The target is a PAS/PAC sensor hybrid histidine kinase from Burkholderiaceae, possibly just one domain of it.

Target sequence: MQQTDRVPSQVLWQIPVRTTRAEEPRVLIADDDLNATRAICLALEDADFSVRAVHTGLDAVTLVRKWRPGVVLLDLTMPLGDGWEAAEAIRAIDVSMLMLAHTSRTSREDWTRAQRTGFNGYFVKPTELDGMIAVLRDFFAVRES

The site spans two helical stretches and a loop. One stretch presents Leu58, Val61 and Thr62 alongside charged Asp59, Arg65 and Lys66. The loop contributes Leu80 and Gly81, and the next stretch carries acidic Asp82, Glu85 and Glu88 beside nonpolar Ala86, Ala89 and Ile93. A 77-residue minibinder meets this surface with its second and third helices.

Starting binder: SLLEEAEEFFKELKRRAPGMTEEEFLEELRELFNQLQEAEKEVEEMGGSEEAEEKEKIIRLLYRRGLDFLIEFMDAQ

A model of the two together, with the target as the first chain:
């Protein structure tokens, strides 16, 4: 294994099998960077997603349980329960959810850990919005595997 | 110790949980998580010793138990 194990800016490993297709394309963003999060929310809303944002791991788990989003964009570095603990808890709630790491962290170790933790993909900040929107549209458009 | 204090906190929270609103329950967990965050700062000051690594593992465990309890509480609603 060589140095060429660098982290691409966007990657998907596996799209989960959903048990129910929601009519509303719900995306939860869990990130403590308020300004960057607001910009992403506006772009996704303009692309016809239903978007909510939270800023702690505790609030992310709460809203996943209550709102049942189809997609979670989860920052790996958050206060009060970081993205790793939140991801483990969220995956335990719903195996059919698309869970994406959305982070400035670029290490190979974090990539490997994200795969093991149950993330379906890894998006490196600053966000390439057209690519993100395309991934989300493809996910919500699939009605049968 | 942090583990003993957190165990007592979880025991008391579990006893009180049936009478709590979700907002009250979240406020209690946030208080614990704030204390865990302070403990993380102490671990950073300890450097990379075996003691520091063990304490970090306990902190991660307690975060996860708090989140699991939150899910359990919400499922009981």
């Amino acid at each position: 294994m060589q140095q060429t194990d660098r982290v691409p800016s966007q990657v998907l490993w596996q799209i989960p099998v959903r048990t129910t297709r929601a009519e509303e394309p719900r995306v939860l963003i869990a990130d403590d960077d308020l300004n960057a999060t607001r910009a992403i929310c506006l772009a996704l809303e303009d692309a016809d997603f239903s978007v909510r944002a939270v800023h702690t791991g505790l609030d992310a788990v709460t809203l996943v349980r209550k709102w049942r989003p189809g997609v979670v964009l989860l920052d790996l570095t958050m206060p009060l329960g970081d993205g790793w603990e939140a991801a483990e808890a969220i995956r335990a709630i719903d195996v059919s959810m698309l869970m994406l790491a959305h982070t400035s962290r670029t290490s190979r170790e974090d990539w490997t850990r994200a795969q093991r933790t149950g993330f379906n993909g890894y998006f490196v900040k600053p966000t390439e919005l057209d690519g993100m929107i395309a991934v989300l549209r493809d996910f919500f458009a699939v009605r049968e595997s | 110790s942090l583990l003993e204090e957190a165990e007592e906190f979880f025991k008391e929270l579990k006893r009180r949980a049936p009478g709590m609103t979700e907002e009250e329950f979240l406020e209690e967990l946030r208080e614990l998580f704030n204390q865990l965050q302070e403990a993380e700062k102490e671990v950073e000051e300890m450097g990379g010793s075996e003691e520091a690594e063990e304490k970090e593992k306990i902190i991660r465990l307690l975060y996860r138990r708090g989140l699991d309890f939150l899910i359990e509480f919400m499922d009981a609603q």

All structures and outcomes here are computed predictions, not experimental measurements. Mutations always refer to the binder, and each variant is built on and compared with the best design so far.

## Variant 1: Y63Q

The binder's Tyr63, on helix 3, rests against the target's Leu80, Gly81 and Glu85. Replacing it with glutamine is expected to hurt. Gln63 reaches only Gly81, and the neighboring binder residue Arg64 stops packing against Glu88. A broad ring probably covers this loop better than a slim amide. Tyr63 stays.

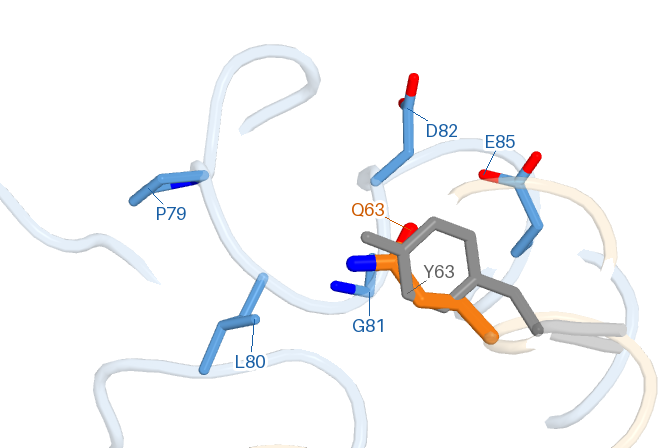
Y63Q near target residues Leu80, Gly81 and Glu85, with the old side chain gray, the new one orange and the target's residues blue. Only one of the repeated predictions is pictured each time, with dashes for its possible hydrogen bonds; the discussion ignores those that don't recur across predictions.

## Variant 2: R30H, R60V, L67K

On helix 2, Arg30 touches the target's Leu58 and forms a salt bridge with Asp59. On helix 3, Arg60 pairs with the target's Asp82 and Glu85, while Leu67 lies against Leu58, Val61, Glu85 and Ala89. Together the mutations are expected to hurt badly, and no reliable binding arrangement emerges. Lost salt bridges and a charge in a largely nonpolar patch are both plausible causes. None is kept.

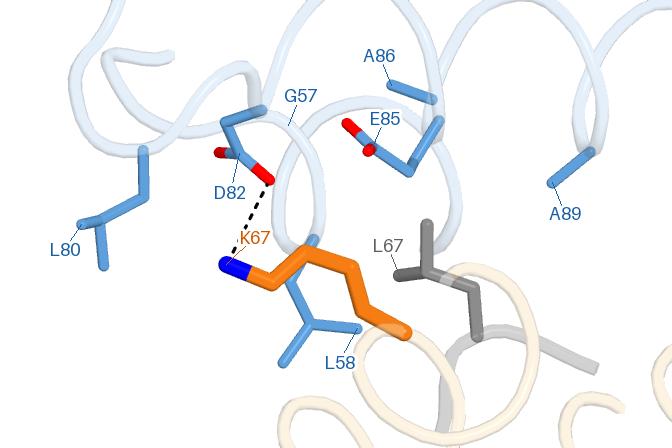
L67K beside target residues Leu58, Glu85 and Ala89.

## Variant 3: M74L

Met74, near the end of helix 3, contacts the target's Thr62, Arg65 and Lys66. Leucine here is expected to help, and this becomes the best design so far. Leu74 packs only against Arg65, so the contacts do not explain the gain. Perhaps leucine supplies similar nonpolar bulk with less flexibility to lose on binding.

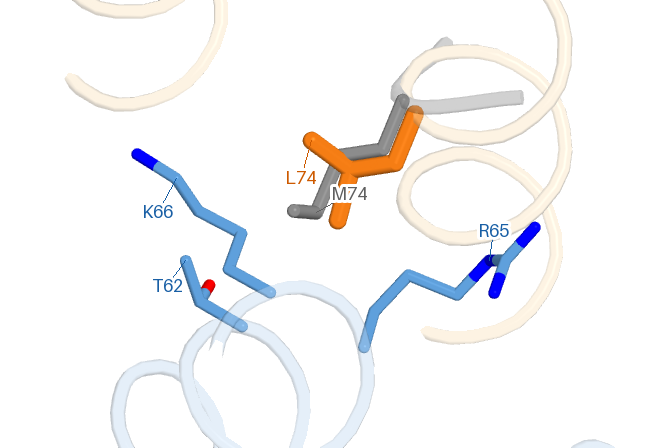
M74L beside target residues Thr62, Arg65 and Lys66.

## Variant 4: R30D

This mutation reverses the charge of Arg30, the binder's partner for the target's Asp59 and Leu58. It is expected to hurt severely, with the binder no longer placed convincingly. Aspartate would put a negative charge near Asp59, so repulsion probably replaces attraction. Arg30 is retained.

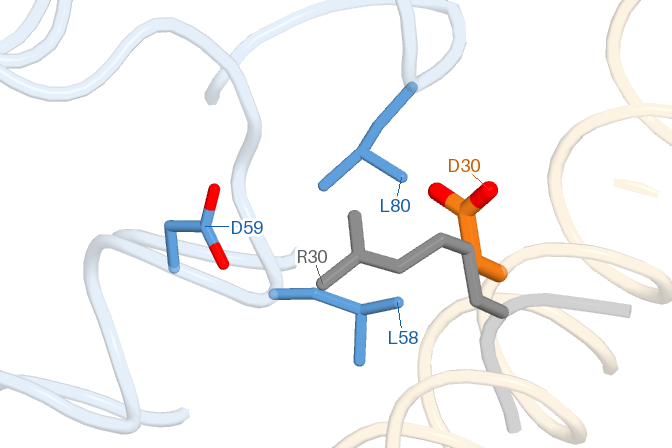
R30D with target residues Leu58, Asp59 and Leu80.

## Variant 5: R60K, L67N, D75Y

Arg60 faces the target's Asp82 and Glu85, Leu67 covers the patch around Leu58 and Val61, and Asp75 forms a salt bridge with Arg65. The combination is expected to hurt greatly and is dropped. No dependable complex is predicted. Lysine preserves the charge at 60, so suspicion falls more on the small polar asparagine or the lost pairing with Arg65, though neither is isolated.

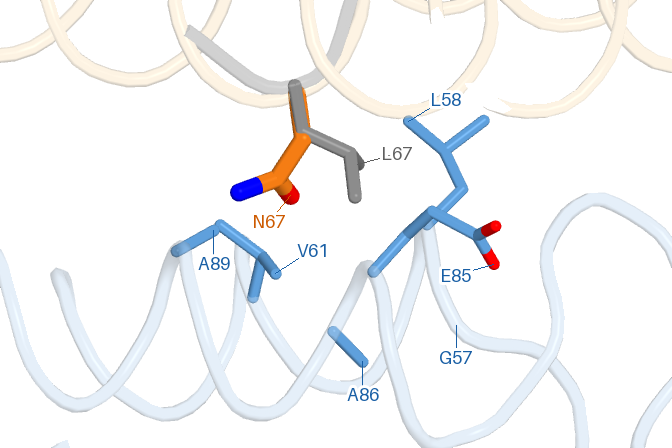
L67N, with the variant laid onto the earlier design's pose, near target residues Leu58, Val61, Glu85 and Ala89.

## Variant 6: Q37Y

Gln37, on helix 2, leans on the target's Leu80. A tyrosine in its place is expected to hurt, so glutamine stays. Tyr37 still touches Leu80, and the contacts offer no clear explanation. The rigid ring may simply be awkward beside this loop.

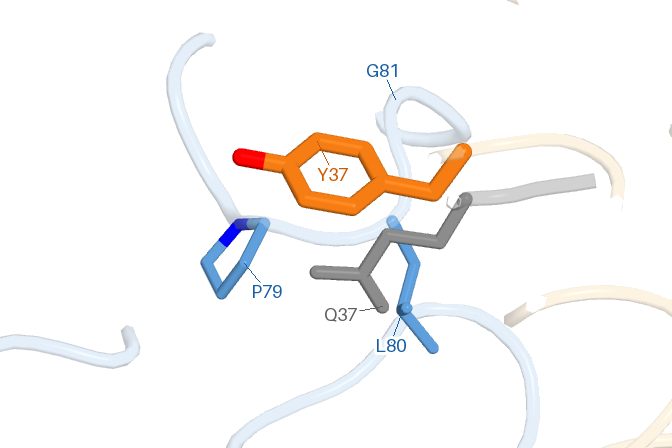
Q37Y beside target residues Pro79, Leu80 and Gly81.

## Variant 7: E22N, L67I, L74I

Glu22 on helix 2 pairs with the target's Lys66, Leu67 occupies the central patch, and Leu74 rests on Arg65. This set is expected to hurt considerably and is not carried forward. Asn22 only grazes Lys66. Ile67 contacts Val61, Glu85 and Ala86 but gives up Leu58 and Ala89, while Ile74 touches Thr62 and Arg65.

Elsewhere the binder's Leu26 and Phe33 gain contacts, but its Arg30, Arg60 and Arg64 lose some, including the salt bridge to Asp82. Lost charge pairing could be responsible, as could isoleucine's branching close to the helix backbone.

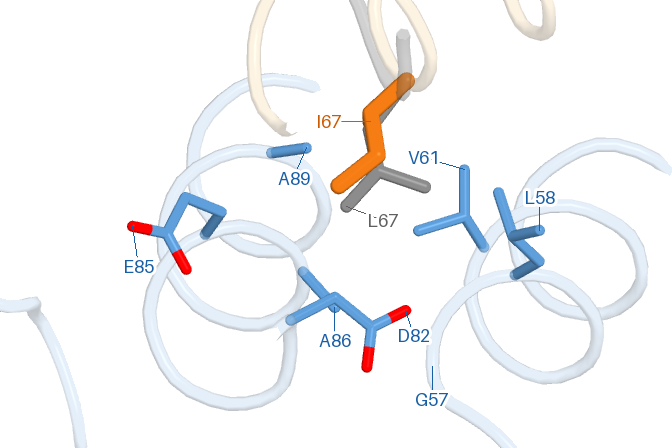
L67I among target residues Leu58, Val61, Glu85, Ala86 and Ala89.

## Variant 8: Q37F, L67S, L74Q

Here the old residues are Gln37 against the target's Leu80, Leu67 against the Leu58 and Val61 patch, and Leu74 against Arg65. The mutations are expected to hurt a great deal, leaving the binder's placement uncertain. Turning both leucines polar probably strips too much nonpolar surface from helix 3, although the ring at 37 may contribute. All are discarded.

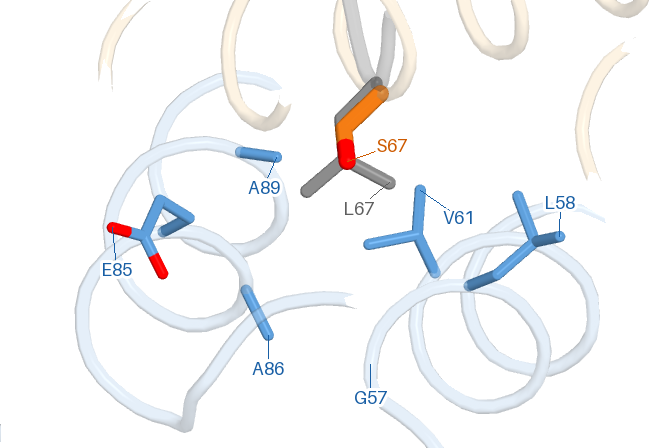
L67S, with the variant laid onto the earlier design's pose, near target residues Leu58, Val61, Glu85 and Ala89.

## Variant 9: Q37S, L67Y, D75E

Gln37 touches the target's Leu80, Leu67 contacts Leu58, Val61, Glu85 and Ala89, and Asp75 pairs with Arg65. These mutations are expected to help, and all three enter the best design so far.

Tyr67 keeps leucine's partners, adds Gly57, Asp82 and Ala86, and hydrogen-bonds to Asp82 and the backbone of Leu58. Ser37 still touches Leu80, while Glu75 hardly reaches Arg65. The binder's Arg60 trades its Asp82 salt bridge for a hydrogen bond to the Gly81 backbone, and Tyr63 trades packing on Leu80 for a hydrogen bond to its backbone. Binder Phe33 gains Asp82, and Arg30 leaves Leu58.

Tyrosine seems well suited to this spot, with a ring for the nonpolar surface and a hydroxyl for the polar groups beside it. Still, the gain belongs to the three mutations together.

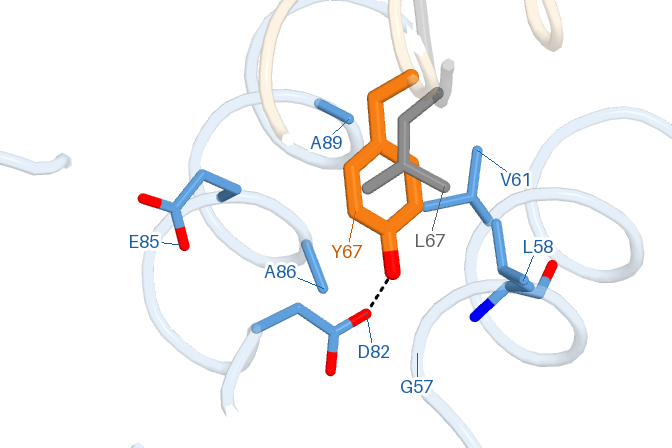
L67Y among target residues Gly57, Leu58, Val61, Asp82, Glu85, Ala86 and Ala89.

## Variant 10: R60Q, I71T, L74K

Arg60 now engages the target's Gly81 and Glu85, Ile71 lies on Ala89 and Ile93, and Leu74 contacts both Thr62 and Arg65. Changing all three is expected to hurt sharply, and no credible docking results. The set removes a salt bridge, reduces nonpolar surface and brings a positive charge near Arg65, any of which might matter. It is set aside.

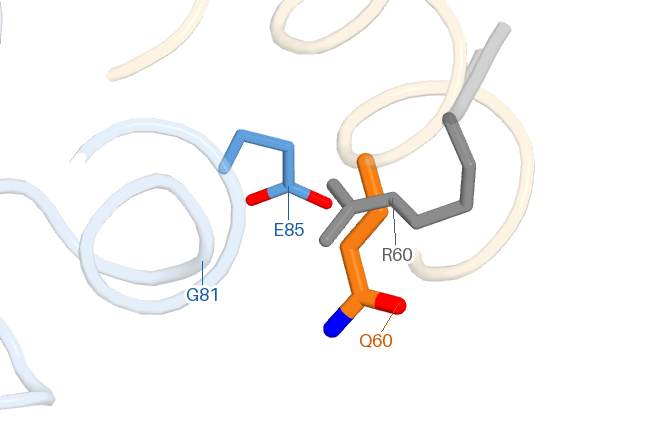
R60Q with target residues Gly81 and Glu85.

## Variant 11: L74Q

Leu74, against the target's Thr62 and Arg65, is now changed alone. Glutamine is expected to hurt substantially. Gln74 ends up on the target's Pro126, outside the site, and the binder's Glu22, Leu70 and Ile71 lose their packing on Lys66, Leu58 and Ala89, respectively. A nonpolar side chain seems necessary to seat this end of helix 3, so Leu74 stays.

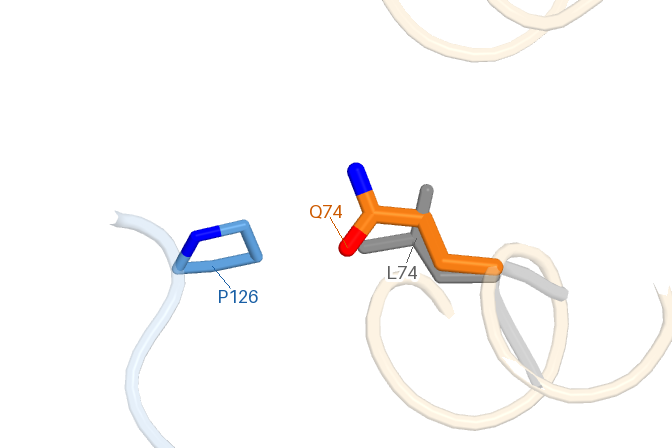
L74Q near target residue Pro126, with the old binder laid onto the new pose.

## Variant 12: S37R

Ser37 sits against the target's Leu80. Arginine is expected to make little difference, and serine is kept. Arg37 touches the same leucine, suggesting that this position accepts a small or flexible polar side chain, even though tyrosine fared less well earlier.

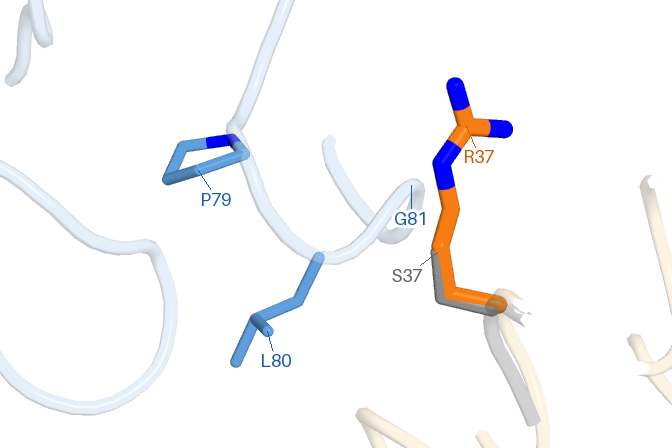
S37R beside target residues Pro79, Leu80 and Gly81.

## Variant 13: L26E

Leu26, on helix 2, only brushes the target's Leu58, Asp59 and Thr62. Glutamate is expected to hurt markedly and is rejected. Glu26 packs against Thr62 and hydrogen-bonds to it, but the binder shifts, and its Glu22, Phe33 and Arg60 lose packing on Lys66, Asp82 and Glu85, respectively. A negative charge near Leu58 and Asp59 probably costs more than the hydrogen bond repays.

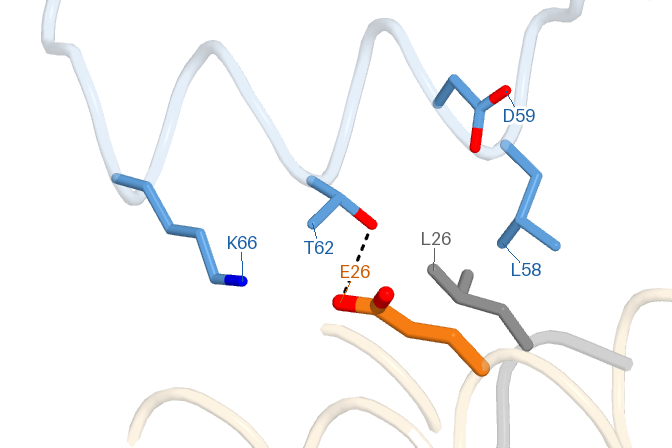
L26E with target residues Leu58, Asp59, Thr62 and Lys66.

## Variant 14: R64A

Arg64, on helix 3, forms a salt bridge with the target's Glu88. Trimming it to alanine is expected to leave binding about the same. Ala64 merely skims Glu85, so the lost bridge apparently contributes little, perhaps because water competes for it. The best design so far keeps Arg64.

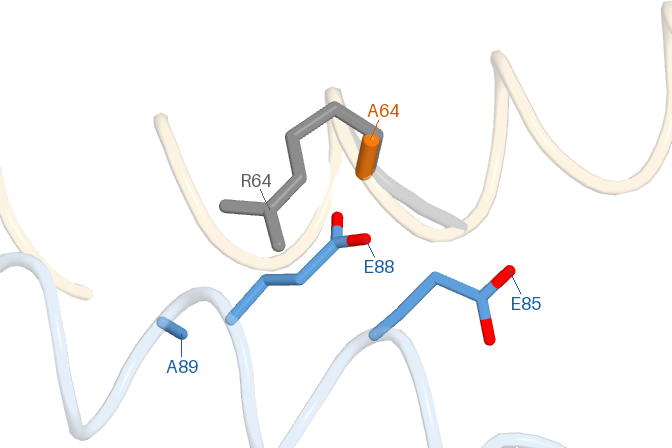
R64A near target residues Glu85, Glu88 and Ala89.

## Variant 15: Y67K

Tyr67 lies between the target's helical stretches, hydrogen-bonded to Asp82 and the Leu58 backbone. Lysine is expected to hurt heavily, with no trustworthy complex predicted. Despite the acids nearby, a flexible charged chain probably cannot replace the ring against Leu58, Val61 and the alanines. Tyrosine remains.

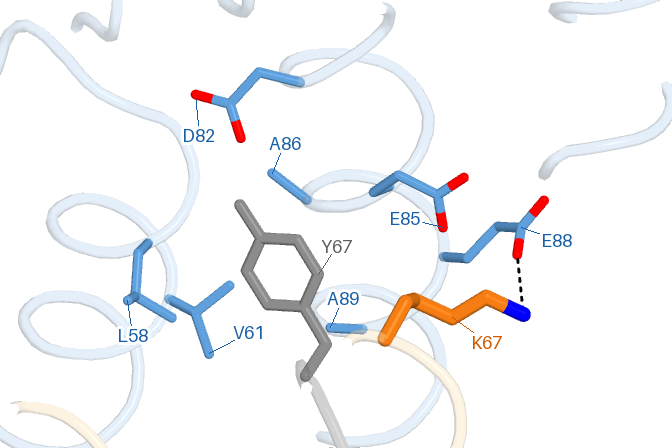
Y67K among target residues Leu58, Val61, Asp82, Glu85, Ala86 and Ala89.

## Variant 16: L74A

This mutation shortens Leu74, which packs against the target's Thr62 and Arg65. It is expected to hurt badly and is not adopted. The binder takes a different pose, with Ala74 on the target's Pro126. Taken with the glutamine result, this suggests the position needs bulk as well as nonpolar character.

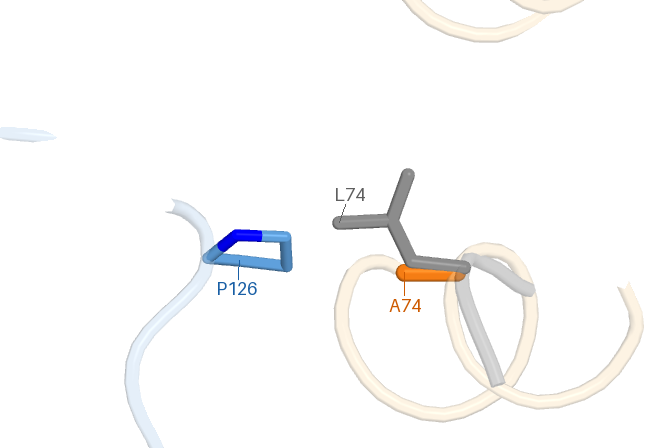
L74A near target residue Pro126, with the old binder laid onto the new pose.

## What this target wants

The best design overall is variant 9, carrying Q37S, L67Y, M74L and D75E. It is predicted to bind far better than the start, with a confidently modelled interface.

Final binder: SLLEEAEEFFKELKRRAPGMTEEEFLEELRELFNQLSEAEKEVEEMGGSEEAEEKEKIIRLLYRRGYDFLIEFLEAQ

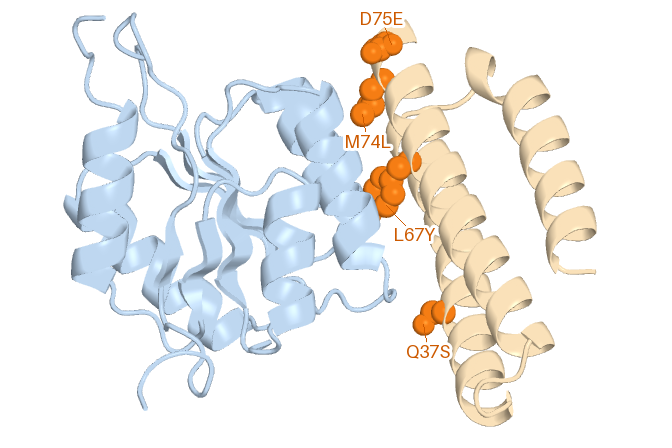
The final complex, with the target pale blue, the binder pale orange and side chains that differ from the start as orange spheres.

The predictions favor a largely nonpolar face on helix 3. Binder position 67 is central, with tyrosine packing around the target's Leu58, Val61 and Ala89 while hydrogen-bonding to Asp82. Position 74 prefers leucine against Thr62 and Arg65, and position 63 prefers tyrosine over glutamine beside Leu80 and Gly81. The binder's Leu29, Phe33, Leu70 and Ile71 complete the packing, though none is tested alone.

Around that face, the predictions favor the binder's Arg30 opposite Asp59. Its Glu22 and Arg60 pair with the target's Lys66 and Glu85, but are changed only in combinations. Position 64 tolerates alanine, and position 37 takes serine or arginine about equally. They argue against acids at 26 or 30, tyrosine at 37, lysine at 67, and small or polar side chains at 74.